# Fitting an antibody to an acidic surface on a cupin protein

How does an antibody grip a surface crowded with carboxylates? Acidic side chains are well solvated, so covering them has a cost that hydrogen bonds, salt bridges and close packing must repay. That is the problem posed by this site on a Cupin 4 family protein from Enterobacterales, and the binder is an antibody Fv. All structures and binding outcomes here are computed predictions, and none comes from an assay.

Target sequence: MAPPEPPYQADEIYDALLQGDKLVRLGGLRVLRIGEDVFVNGEKLDSPHRPALEAIASHLVLTADTFGDALEDPSFLAMLAALVNSGYWFFED

Starting design: VH: EVQLVESGGGLVQPGGSLRLSCAASGFTFDKYAMNWVRQAPGKGLEWVSYISGRRDWSYYADSVKGRFTISRDNAKNSLYLQMNSLRAEDTAVYYCARLLVHKKRSKYFDHWGQGTLVTVSS VL: DIQLTQSPSSLSASVGDRVTITCQASQDVYRQLNWYQQKPGKAPKLLIYDASSLHTGVPSRFSGSGSGTDFTFTISSLQPEDIATYYCQQSASYRNFTFGGGTKVEIK

Predicted starting complex, target first:
Amino acid sequence: MAPPEPPYQADEIYDALLQGDKLVRLGGLRVLRIGEDVFVNGEKLDSPHRPALEAIASHLVLTADTFGDALEDPSFLAMLAALVNSGYWFFED
Amino acid sequence: EVQLVESGGGLVQPGGSLRLSCAASGFTFDKYAMNWVRQAPGKGLEWVSYISGRRDWSYYADSVKGRFTISRDNAKNSLYLQMNSLRAEDTAVYYCARLLVHKKRSKYFDHWGQGTLVTVSS
Amino acid sequence: DIQLTQSPSSLSASVGDRVTITCQASQDVYRQLNWYQQKPGKAPKLLIYDASSLHTGVPSRFSGSGSGTDFTFTISSLQPEDIATYYCQQSASYRNFTFGGGTKVEIK
Repeated sequence: MAPPEPPYQADEIYDALLQGDKLVRLGGLRVLRIGEDVFVNGEKLDSPHRPALEAIASHLVLTADTFGDALEDPSFLAMLAALVNSGYWFFED
Repeated sequence: EVQLVESGGGLVQPGGSLRLSCAASGFTFDKYAMNWVRQAPGKGLEWVSYISGRRDWSYYADSVKGRFTISRDNAKNSLYLQMNSLRAEDTAVYYCARLLVHKKRSKYFDHWGQGTLVTVSS
Repeated sequence: DIQLTQSPSSLSASVGDRVTITCQASQDVYRQLNWYQQKPGKAPKLLIYDASSLHTGVPSRFSGSGSGTDFTFTISSLQPEDIATYYCQQSASYRNFTFGGGTKVEIK
């Protein structure tokens, strides 16, 4: 998926998820777990929210409920925004 | 049906304080970012402040930054605007507005209250 | 901040006339521009979102067009109930949703 234009701001992603929108993983994206770490397309995800990272690694579709309390952490939301703005996840209508 | 009802407006002297409330009903309040928008008499609409649905992430127009504080109590389905250090130019009707964010980045204020008048006059 | 400049600030027209209002953004807002109607003594009401999409229940005589920095709002055949002030509003700068100055529309 082409990166969104304009890029999402993190709070836009947050508001969309809370109102029921779903993120869908780009087909063919390489997501790996190595030990406790999760990598997306070779880049390590940097967050202490292990259940949310596990969900990113194991689910093609992500919702507000999938992330739980992690969605309320600005640093996690910034990491999520980077994934969306790279085109790795996108909102399904 | 979605309803938003503002209250707390009134007459206040410059330098004074006032707290506005907005009672929400008919929707799951904590899923929606909420906003205050004001309109000075005979003038246009001016966005004032935003607060996220479940966090107190808040943003302000430069004209009110440092003087106004937006907050919410999701258990009471209520939005607030604490206004301090009021000035004559803050005289306006204040609306609370619900932000809809859906469907390929559609973003707009889909429901508004009827407003509450704040008059700042010496 | 993104400034929105509406033109004209006011206009008078006859019933049945085509009315055109413009909105110019100080920077690219893509298609993220909305139009609201505000009748005297009432709260604003959304008419058009995303530059050209009619909100549910809005009469087809209302339309919008444009992208980037230049936007147009049109009433194809002005009706008496269309007496109102019309505002553009951008949503491209998330959490800073600025409005145009408004256009007051009156019947001659």

Numbering runs sequentially along each chain rather than following an antibody scheme. Binder residues are marked heavy or light, and all others belong to the target.

The site centres on a target helix bearing Asp11, Glu12, Tyr14, Asp15, Ala16, Leu18 and Gln19. Around it lie a proline-rich N-terminal loop, Asp21, a helical patch around Glu72 and the acidic C-terminus. Each mutant is made from the current lead, initially the starting design, and compared with it.

## The loops facing the central helix and its flanks

Is aspartate in place of heavy Ser52 positive, negative or null for predicted affinity?

Prediction: Null, most likely. In CDR-H2, the serine only grazes target Tyr14, whereas the aspartate packs against it. Heavy Arg55 and Lys104 gain salt bridges to target Asp11 and Asp93, while heavy Trp57 loses touch with Leu77. These shifts bring no net benefit, and the serine stays.

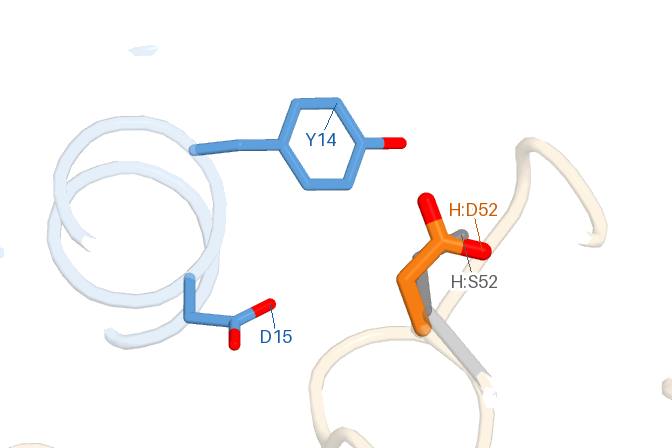
Aspartate in place of heavy Ser52 beside target Tyr14 and Asp15, with the old side chain gray, the new one orange and target residues blue. Only one of the repeated predictions is pictured each time, with dashes for its possible hydrogen bonds; some don't hold up in repeat predictions, and the text doesn't count them.

Should methionine in place of heavy Leu99, together with phenylalanine in place of light Tyr30, be avoided?

Prediction: Yes, modelled binding drops. Heavy position 99, in CDR-H3, keeps its backbone hydrogen bond to target Gln19, and the CDR-L1 ring still rests on Glu5 and Pro6. The contacts do not explain the loss, and neither mutation can be blamed alone. Both are discarded.

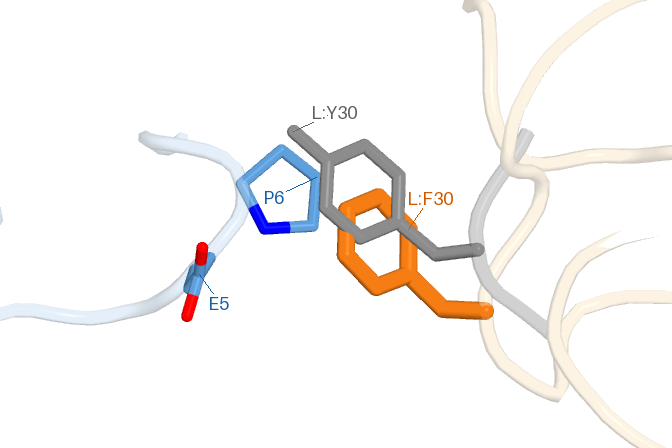
Phenylalanine in place of light Tyr30, with target Glu5 and Pro6.

Is binding gained or reduced with histidine in place of heavy Arg105?

Prediction: Gained, and this mutant becomes the current lead. The CDR-H3 arginine forms a salt bridge with target Glu12, hydrogen-bonds to the backbone of Pro6 and Pro7, and packs on Pro6 and Tyr8. Histidine gives up the salt bridge and the Pro7 bond but keeps the rest, and it both packs against Glu12 and hydrogen-bonds to it. Heavy Lys103 also settles against target Asp21, Phe91 and Glu92.

A compact polar ring may fit between the N-terminal loop and the helix better than a long, flexible cation. Even beside an acid, shape can apparently count for more than charge.

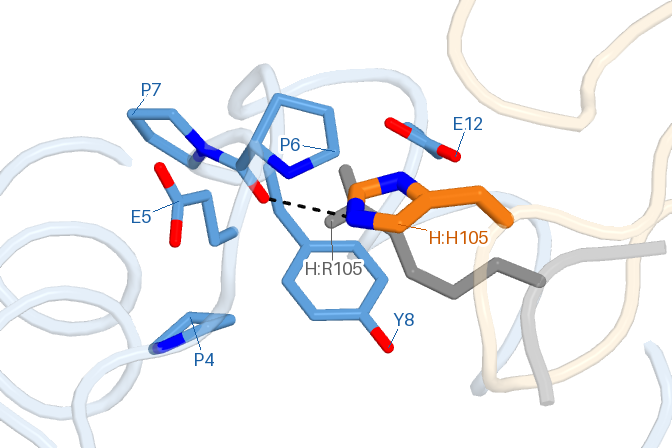
Histidine in place of heavy Arg105, with target Pro6, Pro7, Tyr8 and Glu12.

## CDR-H2 and the tip of CDR-H3

In the computational model, do proline in place of heavy Arg55 and isoleucine in place of heavy Trp57 together tighten or loosen the complex?

Prediction: Neither; the modelled complex holds about as well. The arginine packs on target Glu72 and hydrogen-bonds to its backbone, while proline makes no lasting contact. The tryptophan covers Asp11, Tyr14 and Leu77, while isoleucine only brushes Asp11. Losing so much at no clear cost suggests that these CDR-H2 side chains bear little of the load. The current lead is retained.

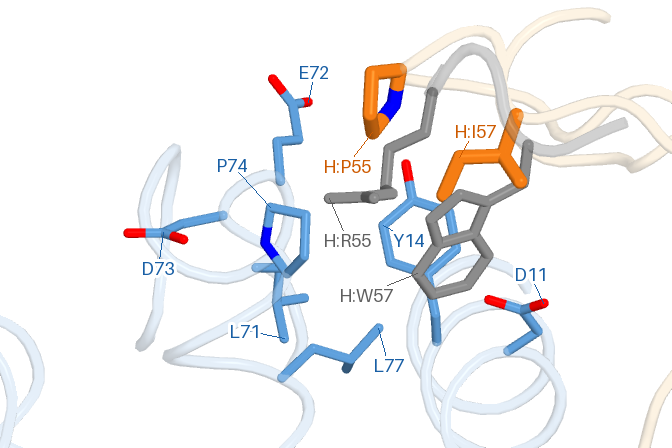
Proline in place of heavy Arg55 and isoleucine in place of heavy Trp57, with target Asp11, Tyr14, Glu72 and Leu77.

Should the mutant with arginine in place of heavy Lys103 be considered a gain-of-binding variant?

Prediction: No, computed binding is essentially neutral. Both residues bond through their backbone to target Asp21, reach the backbone of Glu92 and pack on Phe91 and Asp93. Arginine trades packing on Asp21 and Glu92 for salt bridges to Asp21 and Asp93. These new ion pairs may only just repay the cost of displacing water, and the lysine stays.

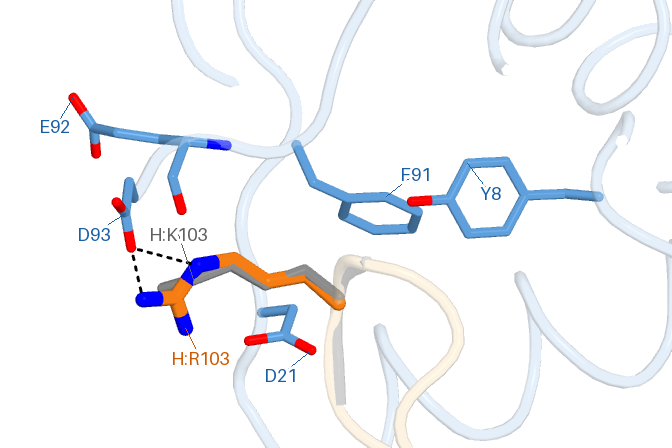
Arginine in place of heavy Lys103, with target Asp21, Phe91, Glu92 and Asp93.

## Around target Asp15 and Glu72

How does histidine in place of heavy Ala33, combined with proline in place of heavy Tyr50, rate for affinity: positive, negative or null?

Prediction: Negative, most likely, and the pair is dropped. The CDR-H1 alanine sits at the edge of contact with target Asp15 and Gln19. Histidine packs on Asp15 and hydrogen-bonds to it, but proline removes the bond that heavy Tyr50 makes to the same acid.

Heavy Lys31 and Arg55 pick up polar contacts, yet heavy Tyr59 and Leu99 lose their bonds to target Asp11 and Gln19, and heavy Trp57 leaves Tyr14. Either the added bulk or a proline in a β-strand could be unsettling the fit along the helix.

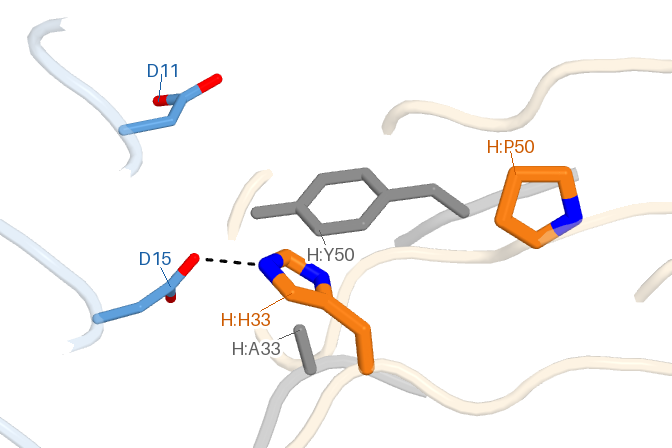
Histidine in place of heavy Ala33 and proline in place of heavy Tyr50, with target Asp11 and Asp15.

Should glycine in place of heavy Arg55 be avoided?

Prediction: Not necessarily; it is about neutral, though not adopted. Glycine gives up both the packing on target Glu72 and the hydrogen bond to its backbone. As with the proline mutant, the arginine appears dispensable, perhaps because water serves this rim of the site equally well.

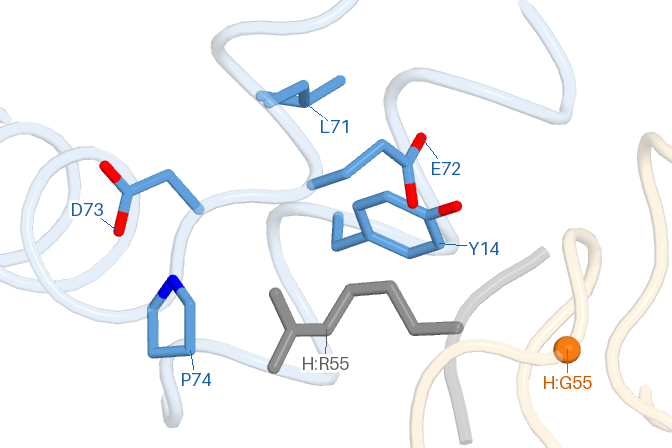
Glycine in place of heavy Arg55, with target Tyr14, Glu72 and Pro74.

Is binding gained or reduced with asparagine in place of heavy Gly53 plus leucine in place of heavy Val101?

Prediction: Sharply reduced, so neither is kept. The CDR-H2 glycine lies just within reach of target Tyr14 and Asp15, and asparagine packs on Asp15 and Leu18. In CDR-H3, the valine sits on Asp15 and Ala16. Leucine extends that packing to Glu12 and Gln19 while keeping the backbone bond to Gln19.

Light Gln32 now meets target Pro6, but heavy Lys103 loses its backbone bond to Asp21. The extra contacts may reflect crowding against the helix, which either larger side chain could cause.

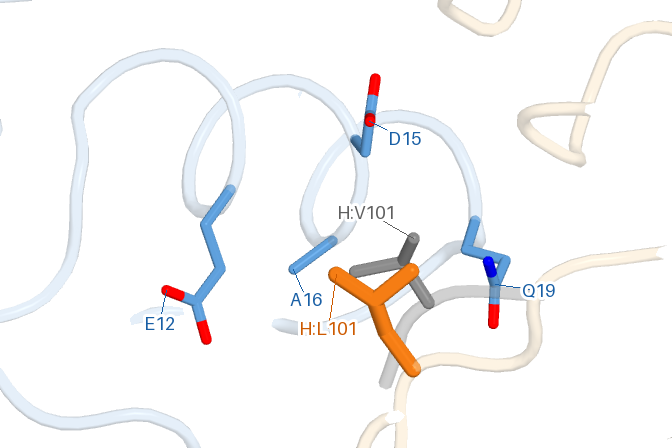
Leucine in place of heavy Val101, with target Glu12, Asp15, Ala16 and Gln19.

## The target loops at either end of the helix

Does alanine in place of light Tyr30 tighten or loosen the modelled complex?

Prediction: Neither; it is about unchanged, and the tyrosine stays. The ring packs on target Pro6, which alanine scarcely reaches. Aromatic rings often pair well with proline, but this pairing seems to contribute little.

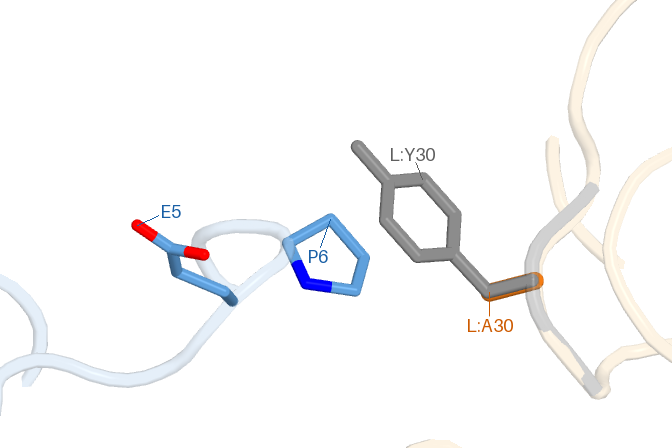
Alanine in place of light Tyr30, with target Glu5 and Pro6.

Do valine in place of heavy Leu100 and arginine in place of heavy His102 together make a gain-of-binding variant?

Prediction: Yes, the mutant gains modelled binding and becomes the current lead. Leucine and valine alike only skim target Gln19. The histidine hovers near Ala16, Gln19 and Asp21, whereas arginine forms a salt bridge with Asp21. Heavy Val101 adds packing on target Glu12, and heavy Lys103 loses its packing on Asp93.

Replacing a loose contact with a charge pair is a plausible source of the gain. However, the valine could also help shape CDR-H3, and neither mutation is tested alone.

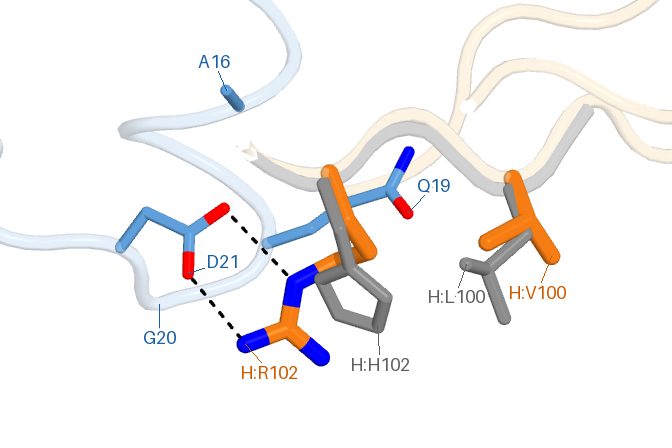
Valine in place of heavy Leu100 and arginine in place of heavy His102, with target Ala16, Gln19 and Asp21.

Is tryptophan in place of light Tyr30 positive, negative or null for computed affinity?

Prediction: Null, most likely. In the current lead the tyrosine touches target Glu5 and Pro6, while the larger indole touches only Pro6. The extra aromatic surface finds no new partner, and the mutation is set aside.

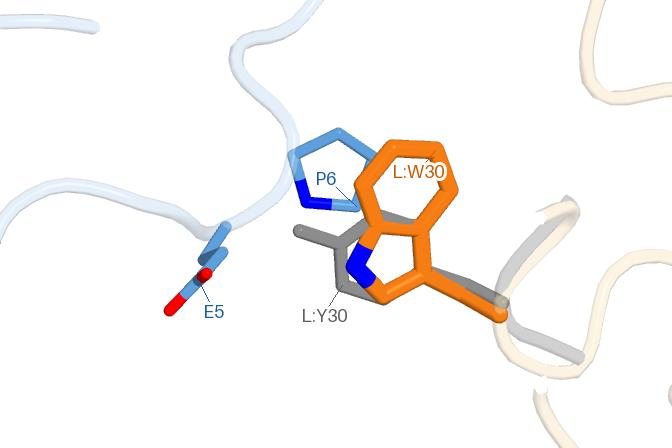
Tryptophan in place of light Tyr30, with target Glu5 and Pro6.

Should glutamine in place of light Tyr94 be avoided?

Prediction: Not necessarily; modelled binding is about level. In CDR-L3, glutamine loses the tyrosine's packing and backbone bond with target Gln9, but still packs on Asp11 and Glu12 and hydrogen-bonds to Asp15. Heavy Arg55 also regains its bond to the Glu72 backbone. The amide seems an adequate substitute for the hydroxyl as a donor, though the tyrosine is retained.

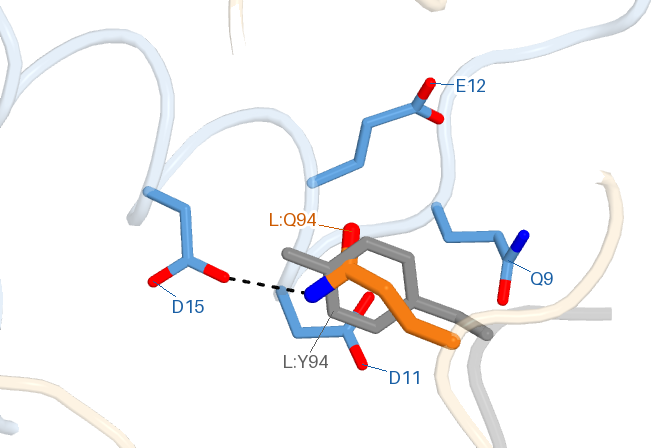
Glutamine in place of light Tyr94, with target Gln9, Asp11, Glu12 and Asp15.

Is binding gained or reduced with glycine in place of light Tyr30?

Prediction: Neither; it is about the same, and the current lead stands. Steady contact with target Glu5 and Pro6 disappears, while heavy Lys103 recovers its packing on Asp93. With glycine, alanine and tryptophan all tolerated, side-chain size seems unimportant here. That casts suspicion on heavy Met99 in the earlier pair containing light Phe30, without proving it responsible.

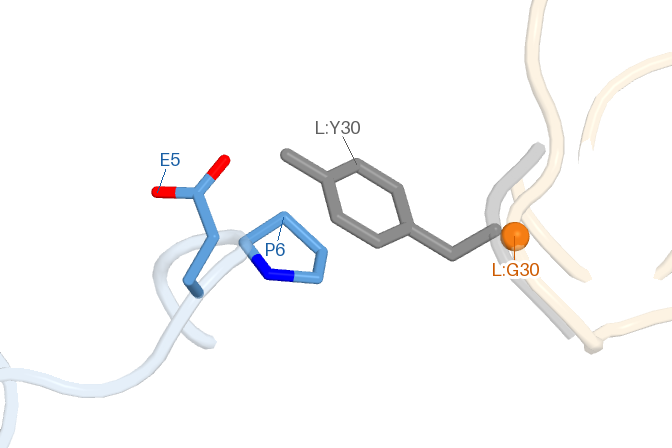
Glycine in place of light Tyr30, with target Glu5 and Pro6.

## Around target Leu18 and Gln19

In the model, does lysine in place of heavy Arg54 tighten or loosen the complex?

Prediction: Neither, to any clear degree. The CDR-H2 arginine packs on target Glu72 and forms a salt bridge with it. Lysine loses the bridge but packs on both Leu18 and Glu72. Either the new packing compensates or the ion pair is worth little, and the arginine stays.

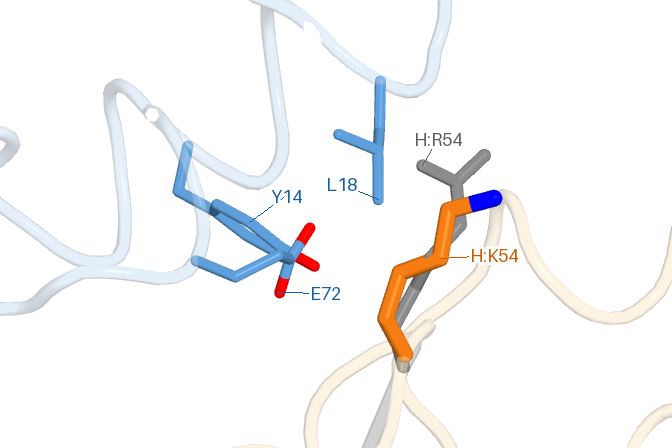
Lysine in place of heavy Arg54, with target Tyr14, Leu18 and Glu72.

Should the mutant with phenylalanine in place of heavy Tyr32 and isoleucine in place of heavy Val100 count as a gain-of-binding variant?

Prediction: No, expected binding is neutral, and neither mutation is carried forward. The CDR-H1 ring packs on target Gln19 with or without its hydroxyl, and isoleucine stays as marginal to Gln19 as valine. Heavy His105 loses its packing on target Glu12, but these conservative mutations otherwise preserve the contacts.

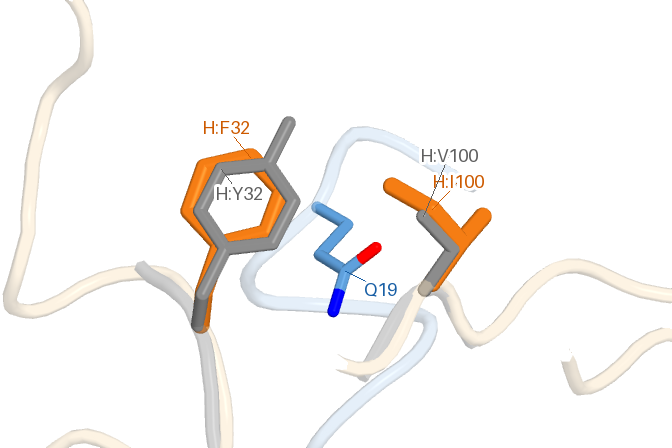
Phenylalanine in place of heavy Tyr32 and isoleucine in place of heavy Val100, with target Gln19.

Is histidine in place of heavy Tyr32, paired with leucine in place of heavy Val101, positive, negative or null for affinity?

Prediction: Strongly negative, most likely, and both are rejected. Histidine packs on target Gln19 as the tyrosine does. Leucine keeps the valine's contacts and adds packing on Gln19. Although heavy Lys103 touches Asp93 and light Gln32 touches Pro6, CDR-H3 loses the salt bridge from heavy Arg102 to Asp21 and the backbone bonds from heavy Lys103 to Asp21 and heavy Lys104 to Tyr8.

Both mutants containing heavy Leu101 suffer large predicted losses and lose the same bond to Asp21. Leucine may be levering the loop out of position, although it is never tested alone.

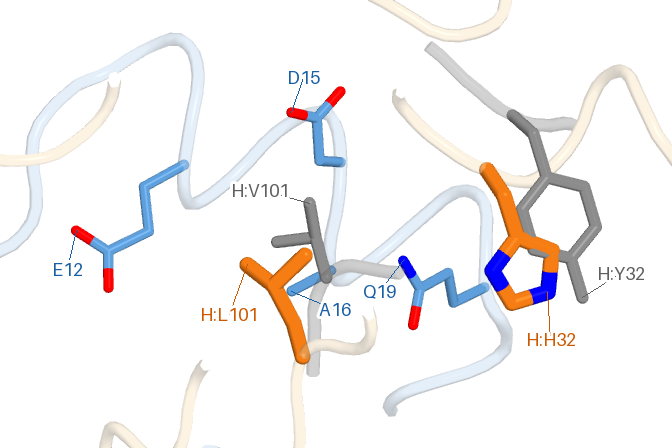
Histidine in place of heavy Tyr32 and leucine in place of heavy Val101, with target Glu12, Asp15, Ala16 and Gln19.

## What this target wants from a binder

The best design carries three CDR-H3 mutations: valine in place of heavy Leu100, arginine in place of heavy His102 and histidine in place of heavy Arg105. It is predicted to bind far better than the starting design, and its interface is modelled with confidence.

Final design: VH: EVQLVESGGGLVQPGGSLRLSCAASGFTFDKYAMNWVRQAPGKGLEWVSYISGRRDWSYYADSVKGRFTISRDNAKNSLYLQMNSLRAEDTAVYYCARLVVRKKHSKYFDHWGQGTLVTVSS VL: DIQLTQSPSSLSASVGDRVTITCQASQDVYRQLNWYQQKPGKAPKLLIYDASSLHTGVPSRFSGSGSGTDFTFTISSLQPEDIATYYCQQSASYRNFTFGGGTKVEIK

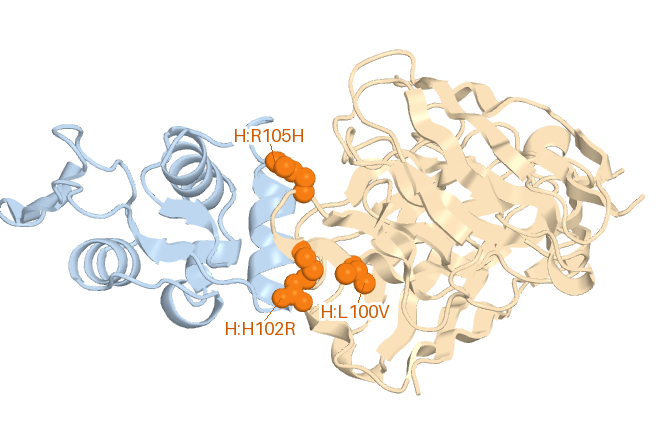
The whole final complex, with the target pale blue, the binder pale orange and the side chains that differ from the start as orange spheres.

The predictions favor a closely fitted CDR-H3. They prefer histidine to arginine at heavy 105, between target Pro6, Tyr8 and Glu12. They favor a compact valine at heavy 101 over Asp15 and Ala16, and arginine at heavy 102 facing Asp21, alongside valine at heavy 100. Lysine or arginine suits heavy 103 by the target's C-terminus. Backbone bonds to target Tyr8, Gln19 and Asp21 appear to hold the loop in place.

The helix acids are met by hydrogen-bond donors: heavy Tyr59 at Asp11, and heavy Tyr50 and light Tyr94 at Asp15, with glutamine also serving at light 94. Heavy Lys107 supplies a salt bridge to Glu12, though its contribution is untested. Light 30 and heavy 55 and 57 appear tolerant despite their contacts, and heavy 54 accepts lysine.

The predictions argue against combinations that crowd the helix or disturb its hydrogen bonds, namely those with leucine at heavy 101, asparagine at heavy 53, or histidine at heavy 33 with proline at heavy 50. Methionine at heavy 99 and histidine at heavy 32 also warrant caution, though each appears only in a pair. On this acidic surface, the predictions favor well-placed polar groups and a snug loop over a simple accumulation of salt bridges or contacts.